# Shaping a nanobody against a bacterial HMA domain

How does a protein grip a surface that offers so little to hold? Our target is a bacterial HMA domain-containing protein, and the site combines helix, strand and loop. Much of it is glycine, alanine and valine, interspersed with polar groups. A binder must cover small nonpolar patches while giving partners to any amides it buries.

Target sequence: MNEIVLSVTGMTCGGCVNSVTKVLTALPGVKTADVTLTPGQARVTYDPARVARAAMVQAIVNAGFGVTD

Starting nanobody: QVQLVESGGGLVQAGDSLRLSCAASGRTSSYYNMGWFRQALGKEREFVAVINWFGDRTYYTDSVKGRFTISRDNAKNTVYLQMNSLKPEDTAVYYCARPIFNFFTRRLLNEEETYWGQGTQVTVSS

Co-folded model of the target and the binder:
Amino acid sequence: MNEIVLSVTGMTCGGCVNSVTKVLTALPGVKTADVTLTPGQARVTYDPARVARAAMVQAIVNAGFGVTD
Amino acid sequence: QVQLVESGGGLVQAGDSLRLSCAASGRTSSYYNMGWFRQALGKEREFVAVINWFGDRTYYTDSVKGRFTISRDNAKNTVYLQMNSLKPEDTAVYYCARPIFNFFTRRLLNEEETYWGQGTQVTVSS
Repeated sequence: MNEIVLSVTGMTCGGCVNSVTKVLTALPGVKTADVTLTPGQARVTYDPARVARAAMVQAIVNAGFGVTD
Repeated sequence: QVQLVESGGGLVQAGDSLRLSCAASGRTSSYYNMGWFRQALGKEREFVAVINWFGDRTYYTDSVKGRFTISRDNAKNTVYLQMNSLKPEDTAVYYCARPIFNFFTRRLLNEEETYWGQGTQVTVSS
């Protein structure tokens, strides 16, 4: 299992945190997603053989938010 | 900080086409969605269209489906709205913005934040 921290922009409320958590945990290969509002971050534990950073970024963006490098 | 500048509006006849542009400037290496909104005189601002960062997902309000096409060129940091078959009811000030739109649920979160530019006027006469 690997861990990654993604910087997430556009989250302004607790509902936004839940939305990001939901789309990340729905990805095959994601074990946990710990999403915070301040700072806007997602700490993701995942199986690198099943899911990559690109899929996590895509999920967050398609949920309505931004990701910074 | 990102600045958004809309352009391409004008006065046209019903049935004509216009292409709006939205140039984003400022620092960023980030992934974000972009959208178009419009506000007619005496009405509230309404959602028109949104495109994800990757360009592979779009969503349109019902009244413009089939007539308007949103696209983006990330190399130019520019988003476009191609407006075909224009109608007088399309008359409005058009704004671009970075909406919070969920493509899985097709839900737009209303934001009070003022990342709006000055907009570009589109007037469609009969």

Every structure here is computed, and every outcome comes from comparing modelled interfaces rather than from measurement. Numbering runs sequentially along each chain, with no antibody scheme. Edits are always in the binder, and target residues are labelled as such. Each mutant is built on and compared with the reference, the best design so far.

## The CDR1 and CDR2 side of the interface

In CDR2, Asn52 hydrogen-bonds to target Asn62, and Arg57 rests against the same residue. What does Asn52Ser/Arg57Lys do?

Prediction: The mutant ranks worse. Lys57 keeps its contact and binder Asp56 gains a hydrogen bond to target Gln58, but Ser52 only grazes target Asn62. Serine may be too short to replace the amide, though either edit could be responsible.

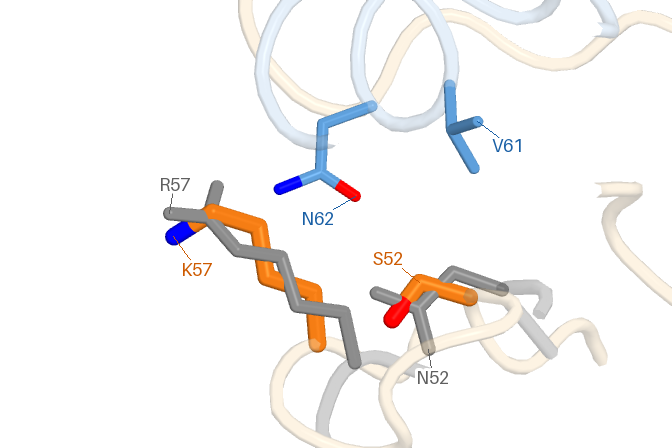
Asn52Ser/Arg57Lys beside target Val61 and Asn62, with old side chains gray, new ones orange and target residues blue. Dashes in these pictures mark polar contacts in a single prediction; some don't hold up in repeat predictions, and the text doesn't count them.

Tyr31, in CDR1, lies against target Val57 and Val67 and pairs its backbone with that of the latter. How does Tyr31Arg fare?

Prediction: Binding is greatly reduced, and the model cannot place the nanobody with confidence. Arginine could form the same backbone bond, so the likely trouble is exchanging a ring for a flexible, charged chain against two valines.

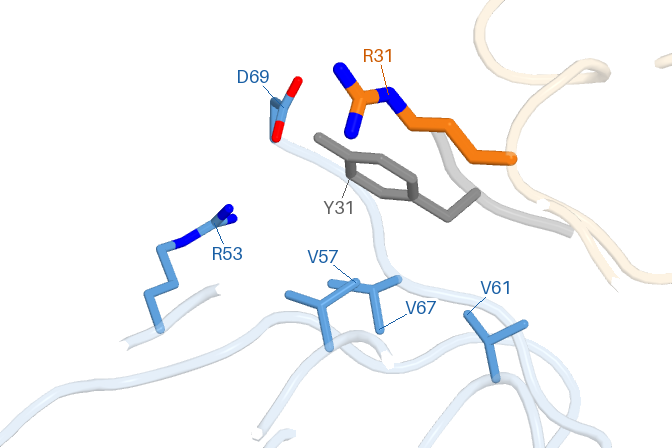
Tyr31Arg, overlaid on the reference pose, with target Arg53, Val57, Val61, Val67 and Asp69.

Trp53 in CDR2 only brushes target Val61, and Leu109 in CDR3 only brushes target Cys16. What follows from Trp53Met/Leu109Ala?

Prediction: It ranks far worse, with no dependable pose. Such faint contacts do not explain the loss. One or both residues may support the binder's own loops.

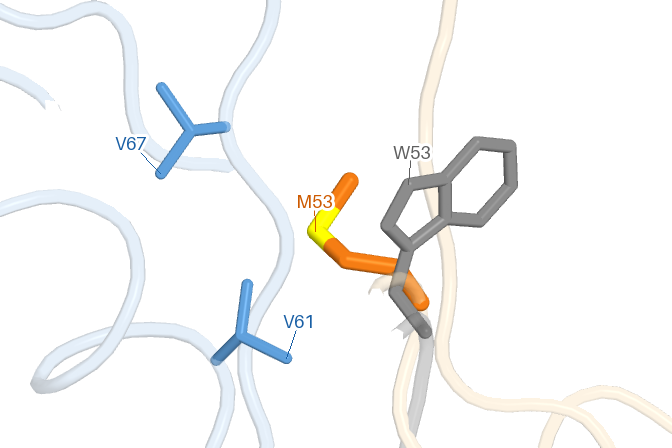
The Trp53Met edit near target Val61 and Val67.

Asn52Leu/Arg98Tyr changes the hydrogen-bond partner of target Asn62, along with a CDR3 residue that has no lasting target contact. Better or worse?

Prediction: By the model, this mutant is much less likely to bind, and its placement is uncertain. Leucine's side chain cannot hydrogen-bond, which fits the earlier serine result, but Arg98Tyr might also disturb CDR3.

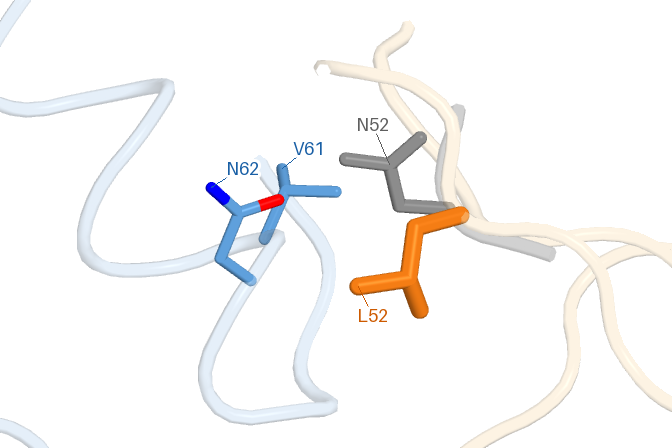
The Asn52Leu edit beside target Val61 and Asn62.

Phe54, in CDR2, sits against Gln58 and Val61 of the target helix. What is the effect of Phe54Tyr?

Prediction: The edit is expected to help, and this mutant becomes the reference. Tyr54 keeps both contacts, so the contacts alone do not explain the gain. Plausibly the ring still covers the valine while the hydroxyl suits the polar surroundings of the glutamine.

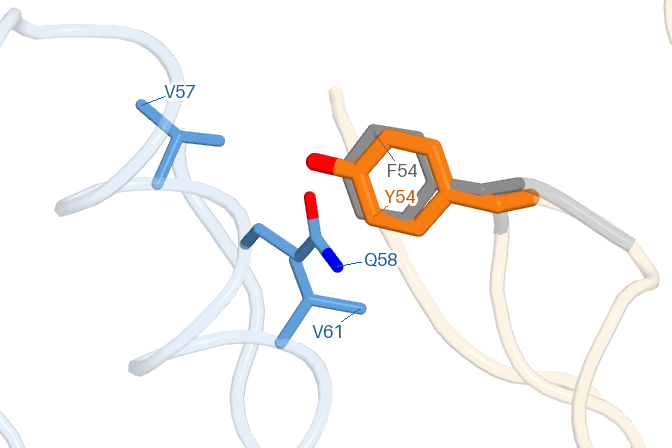
Phe54Tyr with target Val57, Gln58 and Val61.

## CDR3 and the flanking loops

Phe101, in CDR3, makes a backbone-to-backbone hydrogen bond with target Gly64. What happens with Phe101Lys?

Prediction: The mutant ranks far worse and finds no reliable pose. Lysine has the same backbone groups, so the ring may be needed to shape the loop or fill nearby space.

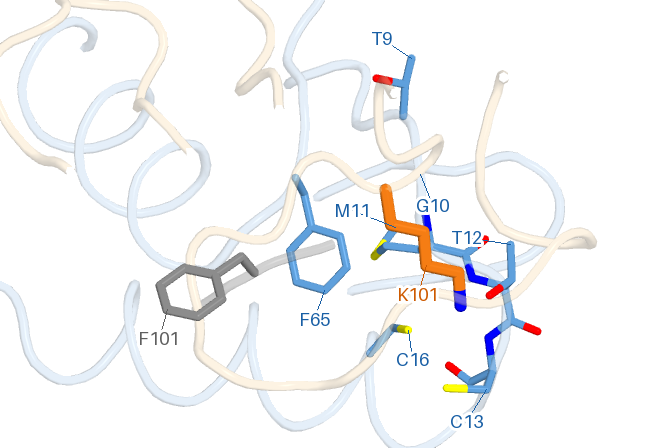
Phe101Lys, overlaid on the reference pose, with target Gly10, Met11, Thr12, Cys13, Cys16 and Phe65.

Ser30 in CDR1 touches target Thr68, and Asn102 in CDR3 touches target Ala63. Where does Ser30Gly/Asn102Gln land?

Prediction: Binding is reduced. Gly30 merely skims the target, while Gln102 keeps its contact and hydrogen-bonds to the backbone of target Ala63. Binder Tyr32 also reaches target Gly66. However, Phe101 loses its backbone bond, and Phe104 loses contact with target Val23 and Ala63. The longer glutamine may displace CDR3, though the glycine could contribute too.

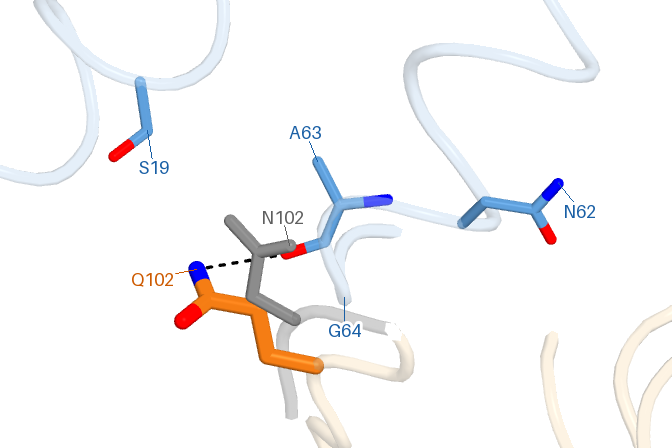
The Asn102Gln edit with target Ser19, Asn62, Ala63 and Gly64.

Phe103, in CDR3, both leans on target Asn62 and bonds to it backbone to backbone. What about Phe103Ile?

Prediction: The edit is expected to hurt badly, and no convincing complex emerges. Being hydrophobic is apparently insufficient. A flat ring may cover the asparagine in a way that a branched chain cannot.

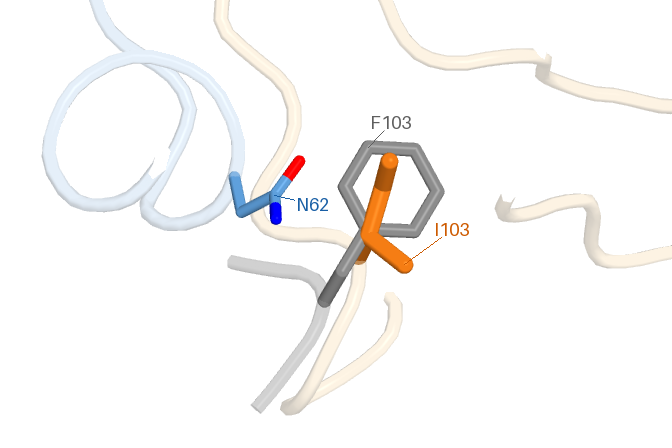
Phe103Ile beside target Asn62.

Ser30 contacts target Thr68, and Tyr54 contacts target Gln58 and Val61. How does Ser30Asp/Tyr54Asn compare?

Prediction: It falls far below the reference, without a settled pose. Asparagine gives up the ring over the valine, and aspartate brings negative charge near target Asp69. Either could account for the loss.

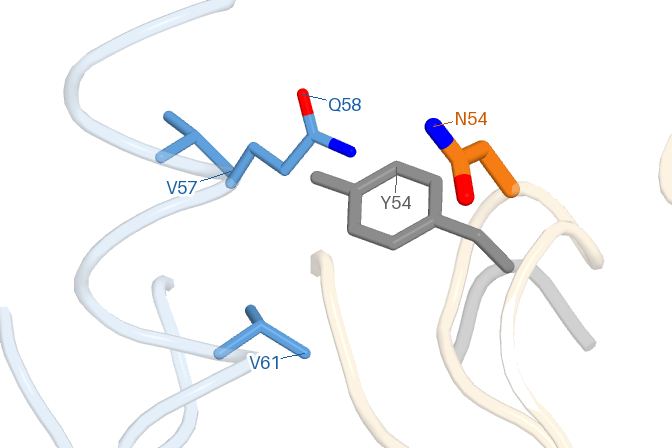
The Tyr54Asn edit with target Val57, Gln58 and Val61.

## Around the target helix

Arg57 rests on target Asn62, while Glu112 in CDR3 makes no consistent target contact. What comes of Arg57Trp/Glu112Gly?

Prediction: Binding is improved, and both edits enter the reference. Trp57 lies against target Asn62, and Gly112 stays clear of the target. A broad, rigid indole may cover the amide better than arginine does, but the glycine could also act through loop shape or charge.

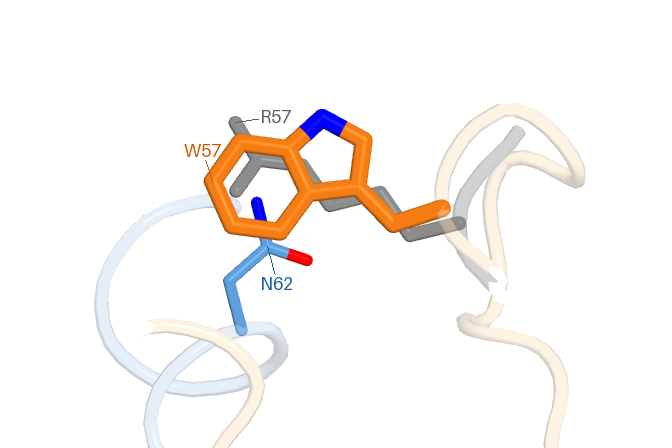
The Arg57Trp edit beside target Asn62.

In this reference, Tyr54 touches target Gln58 and Val61 and also hydrogen-bonds to the glutamine's backbone. Phe103 still holds target Asn62 through packing and a backbone bond. What does Tyr54Ile/Phe103Leu do?

Prediction: The model finds binding far less likely and offers no trustworthy pose. Two rings and a hydroxyl disappear together, so we cannot divide the blame, although the result echoes Phe103Ile.

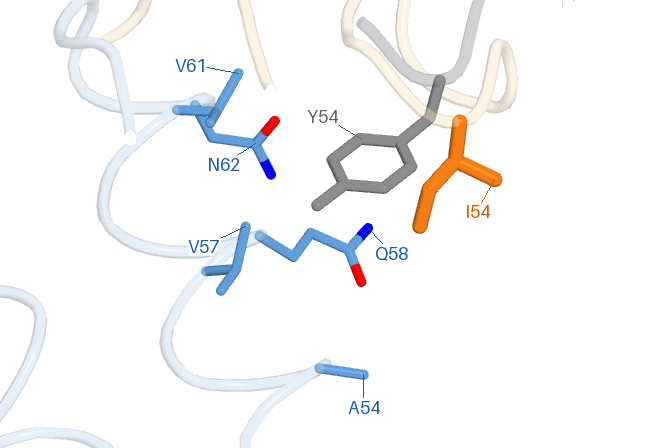
The Tyr54Ile edit with target Ala54, Val57, Gln58, Val61 and Asn62.

Return to Phe101, whose starting contact is the backbone bond to target Gly64. How does Phe101Leu behave?

Prediction: It ranks far worse, and the docking is unresolved. Leucine is uncharged, so lysine's charge cannot be the whole story at this position. The size or shape of the ring probably matters.

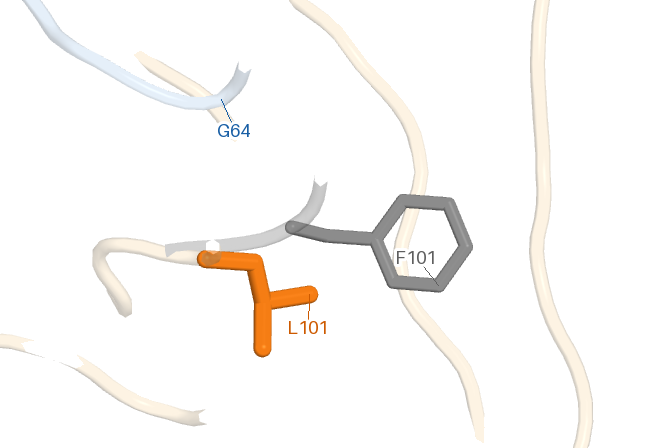
Phe101Leu near target Gly64.

Tyr31 covers target Val57 and Val67, and Phe103 covers target Asn62, each with a backbone bond as well. What of Tyr31Val/Phe103Lys?

Prediction: Binding drops sharply, with no credible pose. Valine may be too short to span the patch, and lysine lacks a flat face. Both positions have already suffered from single edits, so either change might suffice.

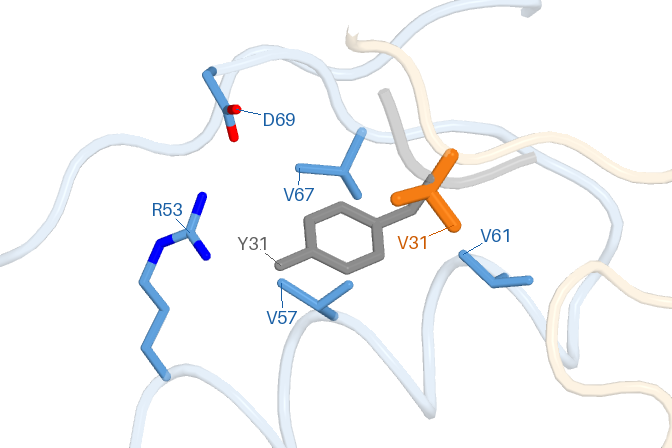
The Tyr31Val edit with target Arg53, Val57, Val61, Val67 and Asp69.

Tyr31Gly/Tyr54Arg replaces the tyrosine on target Val57 and Val67 and the one on target Gln58 and Val61. What should we expect?

Prediction: This pair is expected to hurt severely, and the model settles on no firm arrangement. Glycine would leave two valines uncovered, while arginine would put charge near a third. Their separate effects are unknown.

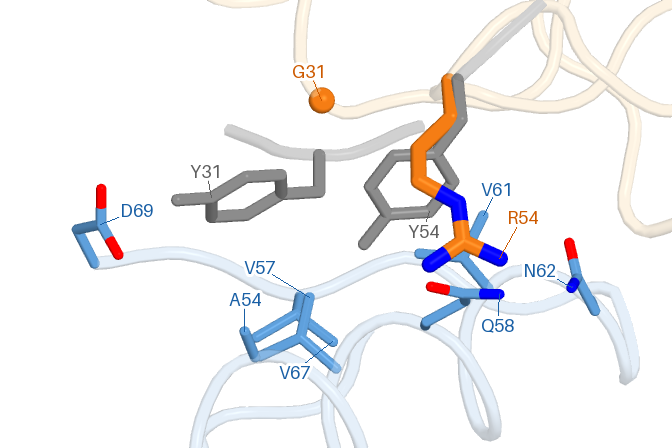
Tyr31Gly/Tyr54Arg, overlaid on the reference pose, with target Ala54, Val57, Gln58, Val61, Asn62, Val67 and Asp69.

Tyr54His puts a different ring where tyrosine meets target Val61 and bonds to the backbone of target Gln58. How does it rank?

Prediction: It ranks worse, though a pose survives. His54 touches both residues but loses the hydrogen bond, while binder Ser29 regains its starting backbone bond to target Asp69. A smaller, more polar ring probably covers the valine less well and cannot reach as far as tyrosine's hydroxyl.

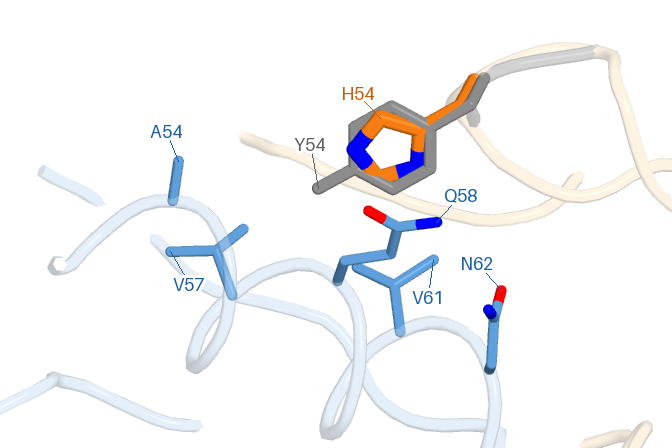
Tyr54His with target Ala54, Val57, Gln58, Val61 and Asn62.

Asn102 now both touches target Ala63 and hydrogen-bonds to its backbone, and Tyr54 still lies on target Gln58 and Val61. What does Tyr54Ser/Asn102Asp bring?

Prediction: The mutant is much less likely to bind, by the model, and its position is indeterminate. Serine has a hydroxyl without the ring's reach, and aspartate's side chain cannot donate a hydrogen bond to a backbone carbonyl. Both are plausible causes.

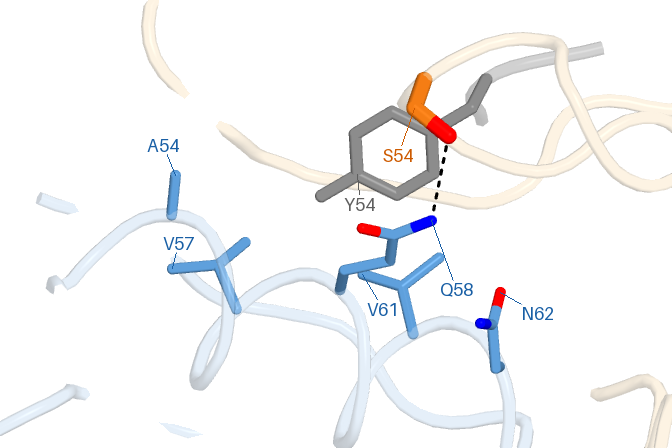
The Tyr54Ser edit with target Ala54, Val57, Gln58, Val61 and Asn62.

## The target's loops and strand edge

In CDR3, Ile100 sits against target Gly10 and Phe65, while Glu113 has no regular target contact. What is the effect of Ile100Val/Glu113Gln?

Prediction: The mutant ranks better and takes over as the reference, with both edits. Val100 keeps those contacts and adds target Gly64, while Gln113 remains off the interface. A shorter branched chain may nestle closer to these glycine-bearing loops, though removing a negative charge could also help.

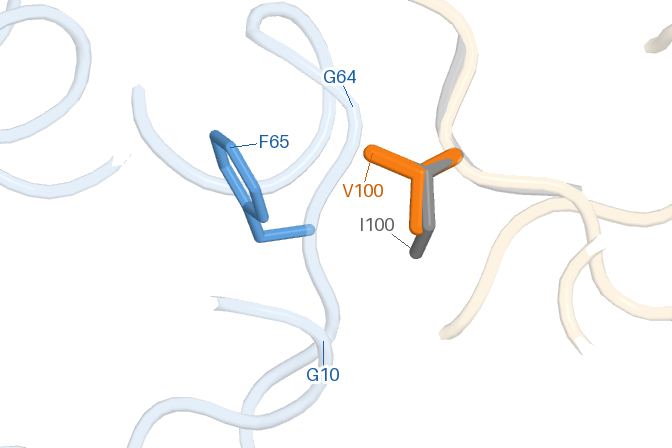
The Ile100Val edit with target Gly10, Gly64 and Phe65.

Ser29, in CDR1, touches target Asp69 and bonds to it through the backbone. Phe101 now only grazes target Asn62, Ala63 and Gly64. How does Ser29Thr/Phe101Arg fare?

Prediction: Binding is heavily reduced, and no pose is well supported. Threonine's contribution is unknown, but the result matches the other Phe101 replacements. With so little direct contact, that ring may mainly organize CDR3.

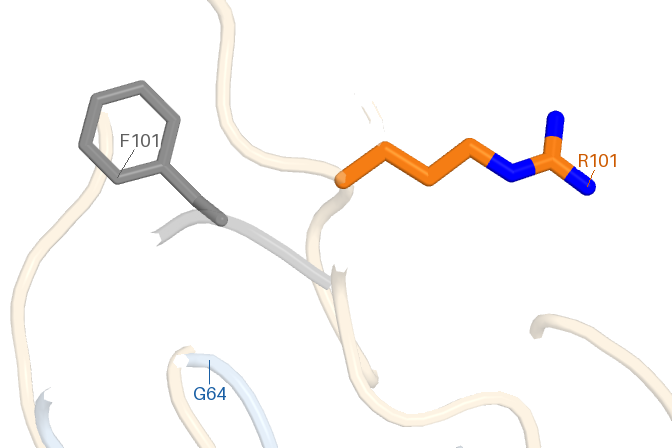
The Phe101Arg edit, overlaid on the reference pose, near target Gly64.

## What this target wants

The best design carries Phe54Tyr/Arg57Trp/Ile100Val/Glu112Gly/Glu113Gln. It ranks far better than the starting nanobody, and its predicted interface is confident.

Final sequence: QVQLVESGGGLVQAGDSLRLSCAASGRTSSYYNMGWFRQALGKEREFVAVINWYGDWTYYTDSVKGRFTISRDNAKNTVYLQMNSLKPEDTAVYYCARPVFNFFTRRLLNEGQTYWGQGTQVTVSS

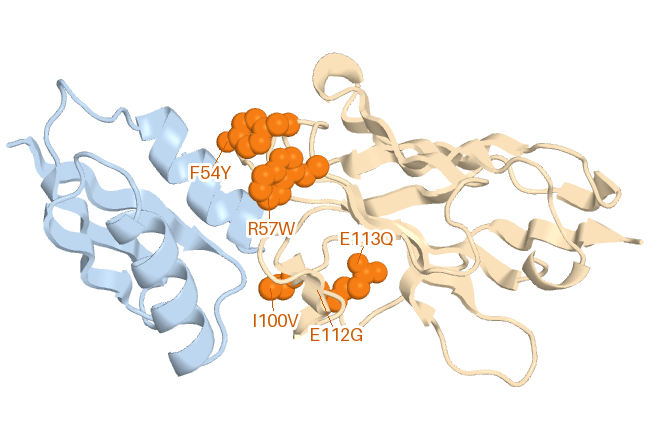
The final complex, with the target pale blue, the binder pale orange and side chains that differ from the start as orange spheres.

The predictions favor aromatic rings laid across the target helix and neighboring strand. Tyr31 covers target Val57 and Val67. Tyr54 covers target Gln58 and Val61, and tyrosine outranks both phenylalanine and histidine there. Phe103 and Trp57 lie against target Asn62, while the untested Phe104 also reaches target Val23 and Ala63. Phe101 appears worth keeping despite its faint contact.

Hydrogen bonds seem to set the register. Binder Ser29, Tyr31 and Phe103 pair with the backbone of target Asp69, Val67 and Asn62, respectively. Binder Asn33 bonds to the backbone of target Val61, and Asn52 bonds to target Asn62. The favored design also keeps Ser30 and Asn102 and has a compact valine at 100, although Val100 and Trp57 each arrive with a second edit and cannot take sole credit.

Above all, the predictions argue against trading the rings at binder positions 31, 54, 101 and 103 for charged, aliphatic or small side chains. They also caution against assuming that a residue is free to change because it hardly touches the target.